# Designing a minibinder for ribosomal protein bS6

The target is small ribosomal subunit protein bS6 from a candidate division WOR-3 bacterium.

Target sequence: MRNYEMVVILDTALADTDRDSLIGKLKNIIEKKGKLQAMEIWGKRELAYEINHRKEGFYVIFNFEAPPETINELKQEIRMNKSYLRELIVRK

Starting binder: SRVREAFRAAKPVFRRLAEILNAGKPGTYPIPYKRSSVDIHIDKDGRVSGIIDAAEFAPEVTAHLAKIHFNPAAAKEVLN

Backbone model:
């Protein structure tokens, strides 16, 4: 088990319910074998460069403890859905 | 100070990361730092993903690195 911080940027074109659903999916993946310690919603922020012609992104920060396989599942989920614009995982 | 020296040592990482994010070119970019690296991937759609091993960075530097994968201007502030 390692401590991680994951920063995810979601497409602002998402309806609120669709965005909340994706956030919930990431929480479920974390909680399956790990423990979500904190989640911070930073909201809409300007991107430093455009992604798919977007100038804004919706920022969510997850702090959690999990085994390495959880990271692979998170990456797979994020890779499968283009509504995730960016992801960065900090392994602590 | 400990914090100022830590940012000075990490300056090349911040510079390289800002360059990668500003260019936005698809590819895989390992940015070496001490015995580790900041691994950044940009796919064909411009999506940025990455992993940082925080064990090599001071906590203050790690917090700033998390900011700048979303905002190259924050990386530029360290380069002053």
């Amino acid at each position: 088990m390692r401590n991680y911080e994951m920063v995810v940027i979601l497409d602002t074109a998402l309806a609120d319910t669709d965005r909340d659903s994706l956030i919930g999916k990431l929480k479920n993946i974390i909680e399956k074998k790990g423990k979500l310690q904190a989640m911070e919603i930073w909201g809409k922020r300007e991107l430093a460069y455009e992604i798919n012609h977007r100038k804004e992104g919706f920022y969510v920060i997850f702090n959690f403890e999990a085994p390495p396989e959880t990271i692979n599942e998170l990456k797979q989920e994020i890779r499968m859905n283009k509504s995730y614009l960016r992801e960065l995982i900090v392994r602590k | 100070s400990r914090v100022r020296e830590a940012f000075r040592a990490a300056k090349p990482v911040f510079r390289r990361l800002a360059e990668i994010l500003n260019a936005g070119k698809p590819g895989t970019y390992p940015i070496p730092y001490k015995r580790s690296s900041v691994d950044i991937h940009i796919d064909k759609d411009g999506r940025v993903s990455g992993i940082i091993d925080a064990a090599e960075f001071a906590p203050e530097v790690t917090a700033h690195l998390a900011k700048i994968h979303f905002n190259p201007a924050a990386a530029k502030e360290v380069l002053n």

All structures and outcomes here are computed rather than measured, so every statement about binding is a prediction.

## The third strand and second helix

Variant 1. What does the swap I52W, in the binder's third strand, do to the starting design?

Result: It is expected to hurt. Binder I52 rests against target L88 and V90 while its backbone hydrogen-bonds to target I89 and R91, as paired strands do. With tryptophan, no reliable complex emerges, perhaps because the large ring does not fit there. The starting design remains the incumbent, the best so far.

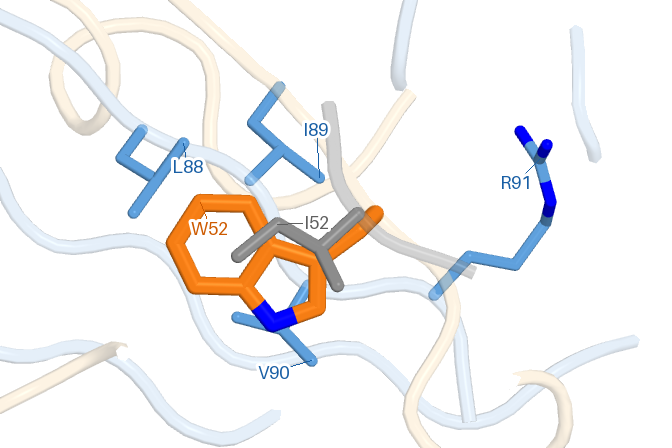
I52W overlaid on the earlier pose, with the old side chain gray, the new one orange, and target L88, I89, V90 and R91 blue. Throughout, dashed lines are the polar contacts of just the one model drawn; a bond that most other predictions lack is treated as absent in the text.

Variant 2. How does the binder fare with G50R in that strand and L65V in its second helix?

Result: It ranks worse. In the incumbent, G50 pairs its backbone with target E87 and I89, while binder L65 only grazes target L88. The variant cannot be placed on the target with confidence. A long arginine may crowd the paired strands, but the effects of the two swaps cannot be separated.

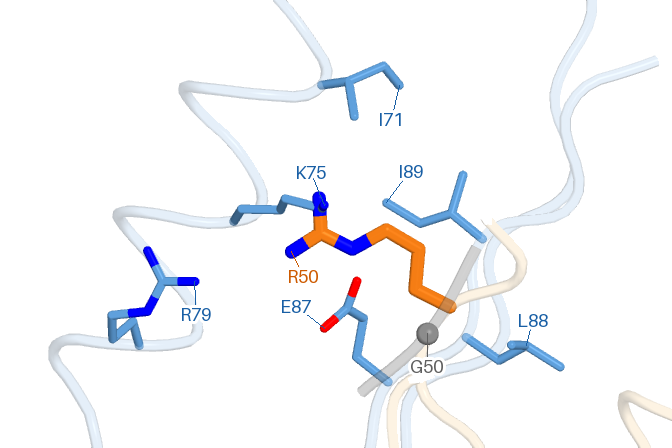
G50R overlaid on the earlier pose, among target I71, K75, R79, E87, L88 and I89.

Variant 3. What follows from A66K and F70Y, both in the binder's second helix?

Result: The design is predicted to bind far better and becomes the incumbent. Binder A66 hardly reaches the target, whereas K66 forms a salt bridge with target E5 and lies against V90. Lysine plausibly suits this spot by offering a positive tip on a nonpolar stalk.

Binder F70 contacts target V7, I9, Y59 and R86, with a backbone hydrogen bond to R86; Y70 instead sits against V7 and L88. Binder H69 also gains packing against target R86. The new salt bridge is an attractive explanation, but this variant cannot assign the gain to either swap.

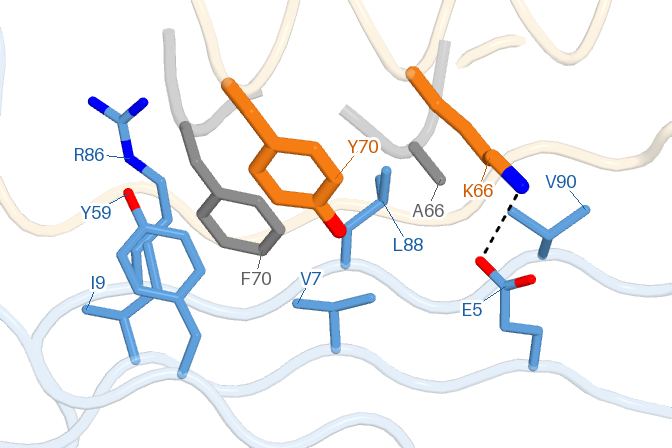
A66K and F70Y with target E5, V7, I9, Y59, R86, L88 and V90.

Variant 4. What happens when the binder's third strand takes I51L and I52S?

Result: The variant ranks far worse. Binder I51 leans on target K75 and binder I52 covers target L88 and V90, but after the swaps no dependable pose is found. Serine offers little nonpolar surface, and both swaps remove the beta branching that favors strands. Either loss could matter.

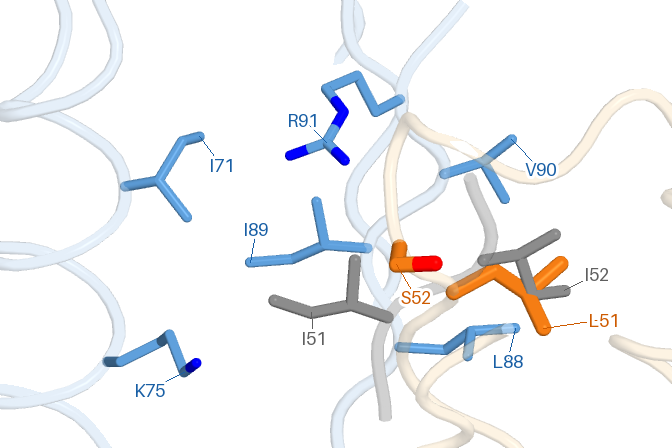
I51L and I52S overlaid on the earlier pose, near target I71, K75 and L88 through R91.

Variant 5. How do D53E in the third strand and H69Q in the second helix affect the incumbent?

Result: They are expected to hurt a great deal. Binder E53 keeps the salt bridge that D53 makes with target R91 and adds packing there. Binder Q69 still meets target L88, but loses the packing and backbone hydrogen bond that H69 has with target R86. That makes position 69 the likelier cause, though neither swap is tested alone.

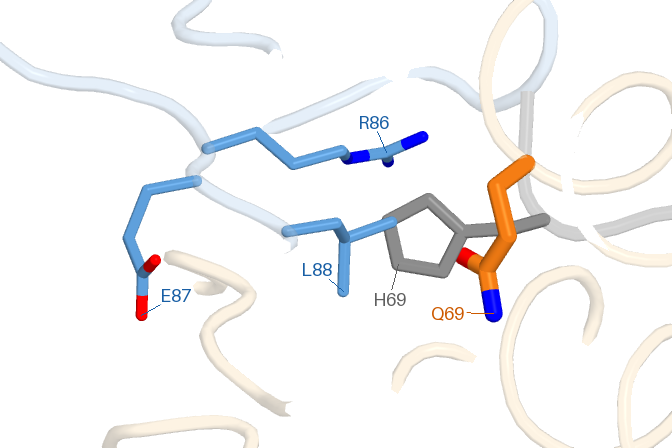
H69Q beside target R86, E87 and L88.

Variant 6. What is the effect of S49A alone, in the binder's third strand?

Result: The design is expected to be a far weaker binder. Binder S49 sits against target E87, and the alanine variant has no trustworthy pose. The hydroxyl may matter, or alanine may suit the strand less well, but the modelled contact does not explain so large a drop.

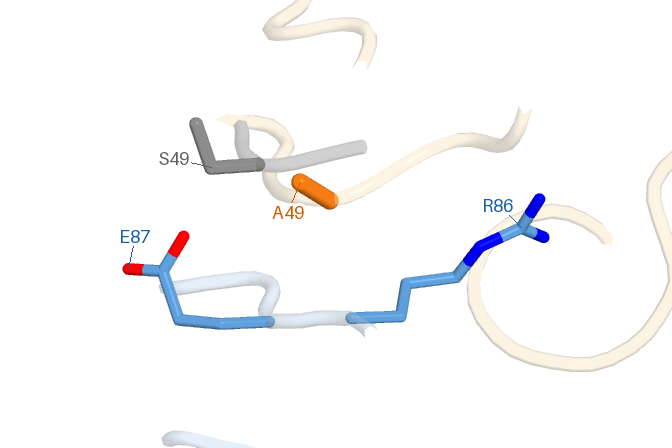
S49A overlaid on the earlier pose, next to target R86 and E87.

## Around target R86, E87 and L88

Variant 7. What does H69F do in the binder's second helix?

Result: It is expected to help, and it joins K66 and Y70 in the incumbent. Binder F69 keeps histidine's backbone hydrogen bond to target R86 and its packing against R86 and L88, and now also touches E87. The larger, less polar ring probably covers this stretch more fully. The gain comes even though binder R47 loses its hydrogen bond to the backbone of target I78.

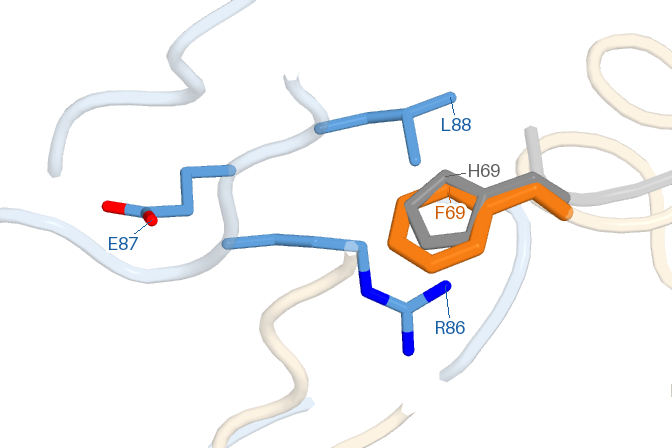
H69F with target R86, E87 and L88.

Variant 8. How does F69S, at the same binder position, compare?

Result: It ranks worse. Binder S69 retains the backbone hydrogen bond to target R86 but gives up the ring's packing across R86, E87 and L88. Contacts shift elsewhere too: binder Y70 gains a hydrogen bond to target E5, for example, while binder K66 leaves target L88. Together with H69F, this suggests that side-chain coverage matters here beyond the backbone bond.

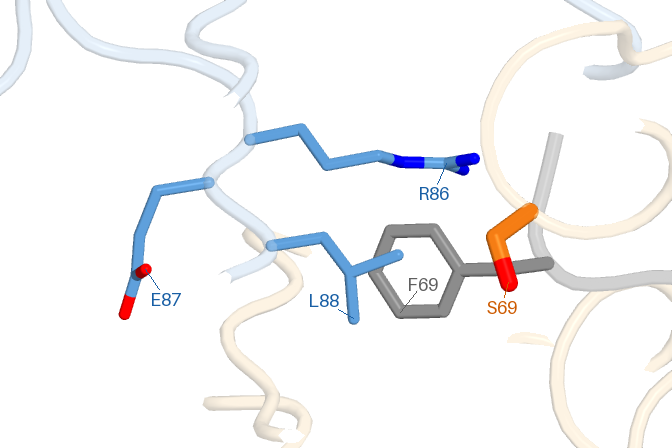
F69S facing target R86, E87 and L88.

Variant 9. What if F69E is combined with the binder loop swaps D45N and A54E?

Result: The variant is predicted to bind far worse. In the incumbent, D45 forms a salt bridge with target K82, and binder A54 pairs its backbone with target R91. The variant yields no reliable structure to compare. Asparagine removes the charge facing K82, and glutamate at 69 replaces a ring with an acid near target E87. Both seem unfavorable, but A54E may share the blame.

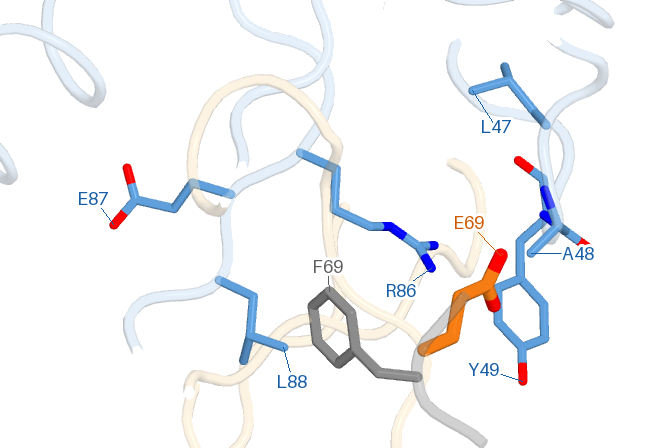
F69E overlaid on the earlier pose, with target L47, A48, Y49, R86, E87 and L88.

## Target K82 and the surface around V7 and Y49

Variant 10. What does the binder loop swap D45E do by itself?

Result: It ranks about the same, and the incumbent stays. The salt bridge from binder D45 to target K82 gives way to a glancing contact from E45. This bridge therefore seems to contribute little, as is common for charges exposed to water.

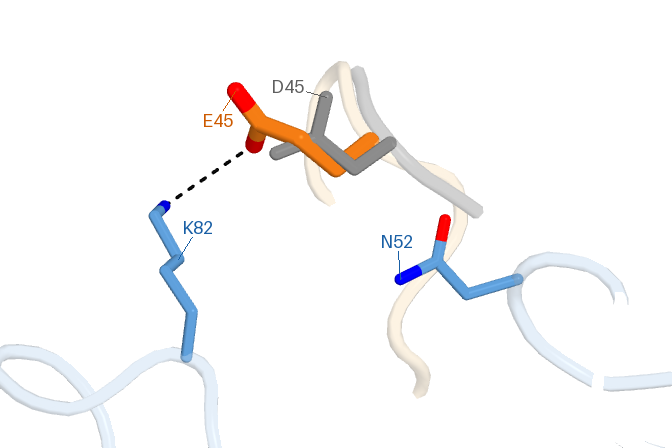
D45E near target N52 and K82.

Variant 11. How does the binder respond to A55W in a loop, Y70Q in the second helix and P72Y in the third?

Result: It is expected to be a much weaker binder. Binder W55, like alanine, only brushes target R91. Binder Y72 keeps proline's contact with target Y49 and adds A48. Binder Q70 keeps target V7 and gains packing and a backbone hydrogen bond with Y59, but loses I9 and L88. A polar amide may cover this nonpolar patch poorly, although any of the swaps could contribute.

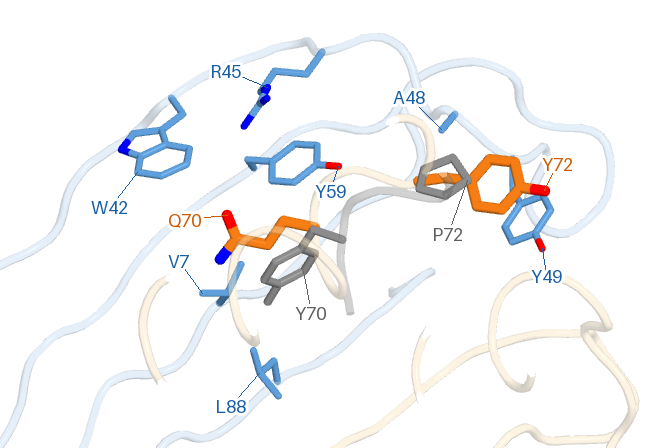
Y70Q and P72Y with target V7, W42, R45, A48, Y49, Y59 and L88.

Variant 12. What about Y70M alone, in the binder's second helix?

Result: Predicted binding is about unchanged, so Y70 stays. Methionine meets target V7, I9 and L88 just as tyrosine does, and binder R47 regains its hydrogen bond to the backbone of target I78. The patch apparently accepts a sizeable nonpolar side chain without requiring a ring or hydroxyl.

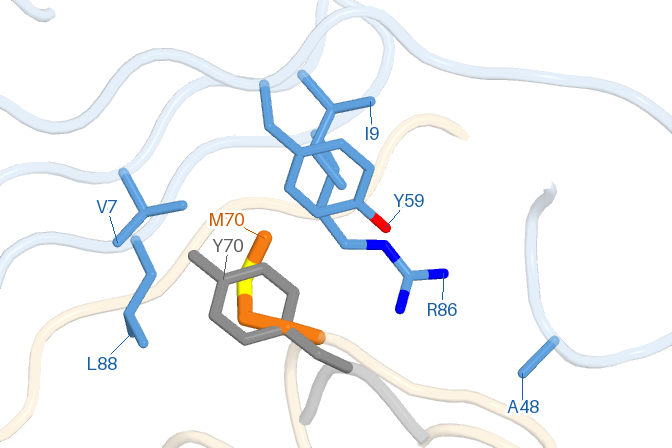
Y70M among target V7, I9, A48, Y59, R86 and L88.

Variant 13. What comes of N71S, in the loop between the binder's second and third helices?

Result: The variant ranks about level with the incumbent and is not kept. Both asparagine and serine merely skim target A48 and Y49, so there is probably little to gain or lose by exchanging them.

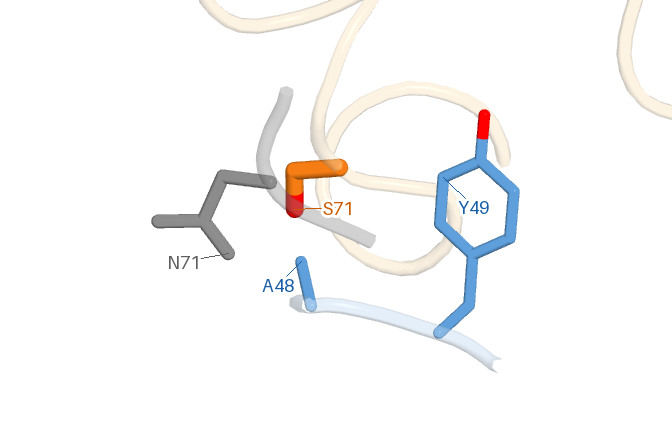
N71S beside target A48 and Y49.

Variant 14. How does the binder fare with D45E in the loop, Y70F in the second helix and A73G in the third?

Result: It is predicted to bind better, and all three swaps enter the incumbent. Binder F70, the starting residue restored, keeps tyrosine's contacts with target V7, I9 and L88 and adds Y59 and R86. This time binder E45 preserves the salt bridge with target K82, while neither alanine nor glycine at 73 makes lasting contact. Elsewhere, binder R47 recovers its bond to the backbone of target I78, and binder D53 loses a salt bridge with target R2.

Since D45E alone makes little difference, the broader packing of F70 is a plausible cause, but it is not isolated. The outcome also suggests, without proving, that A66K drives the gain in variant 3.

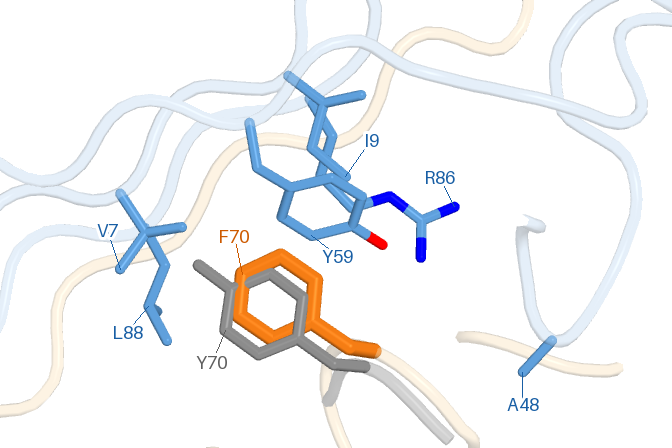
Y70F with target V7, I9, A48, Y59, R86 and L88.

## The edges of the interface

Variant 15. What do T28D in the binder's first strand, I51E in its third strand and E56S in a loop do together?

Result: They are expected to make little difference and are not carried forward. Binder positions 28 and 56 have no persistent target contact before or after. At binder position 51, packing against target K75 becomes a salt bridge with it. Lysine has both a nonpolar stalk and a charged tip, which may let either partner serve.

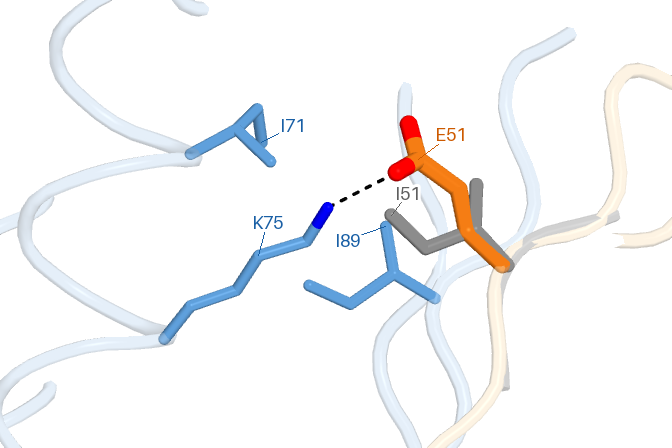
I51E near target I71, K75 and I89.

Variant 16. What is the effect of A54V, just past the binder's third strand, with P72A in its third helix?

Result: The design ranks about the same, and the incumbent stands. Binder V54 keeps alanine's backbone pairing with target R91, and binder A72 rests on target Y49 as proline does. Binder I68 gains a backbone hydrogen bond to target Y49, with no evident net benefit. The preserved contacts may explain the tolerance.

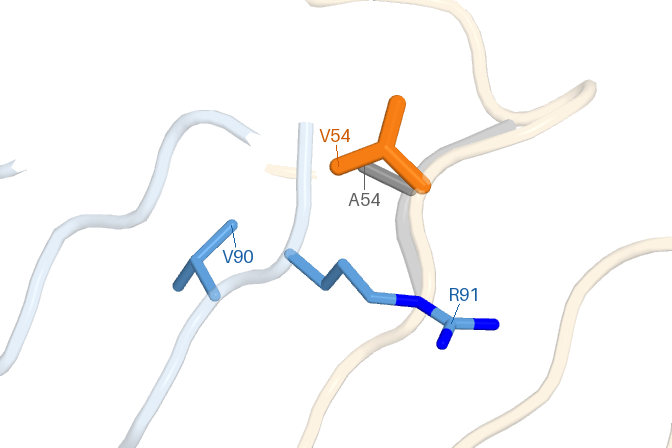
A54V beside target V90 and R91.

## The whole interface

The best design overall is variant 14, which is predicted to bind far better than the start and has a confidently modelled interface. It carries D45E, A66K, H69F and A73G, with position 70 back at phenylalanine.

Final binder: SRVREAFRAAKPVFRRLAEILNAGKPGTYPIPYKRSSVDIHIDKEGRVSGIIDAAEFAPEVTAHLKKIFFNPGAAKEVLN

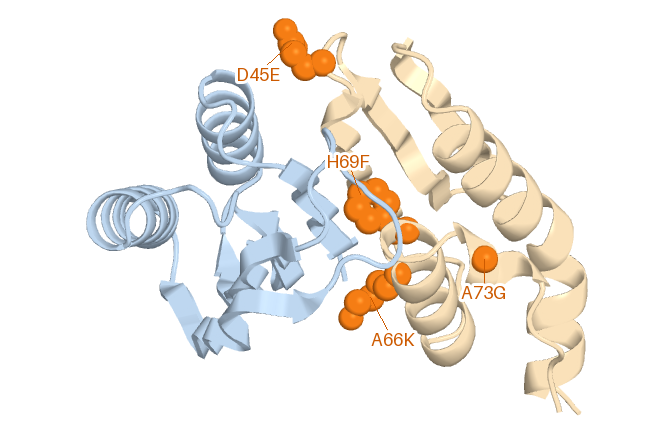
The final complex, with the target pale blue, the binder pale orange and the side chains that differ from the start as orange spheres.

## What this target wants from a binder

The predictions favor a binder whose backbone, at positions 48, 50, 52 and 54, pairs with target E87, I89 and R91. At one end, binder R47 hydrogen-bonds to the target backbone at I78, R79, N81 and Y84; at the other, binder D53 forms a salt bridge with target R91. Between them, the predictions favor keeping serine at 49, isoleucine at 52 and, less certainly, glycine at 50.

On the binder's second helix, they favor lysine at 66 facing target E5, phenylalanine at 69 across target R86 to L88, and a large hydrophobic residue at 70 over target V7, I9 and L88. The best design has phenylalanine at 70, while tyrosine and methionine rank alike. Binder positions 45, 51, 54, 71 and 72 each tolerate some change.

The clearest things to avoid, each expected to hurt on its own, are alanine at 49, tryptophan at 52 and serine at 69. Combined swaps also cast doubt on arginine at 50, serine at 52, glutamine or glutamate at 69, and glutamine at 70.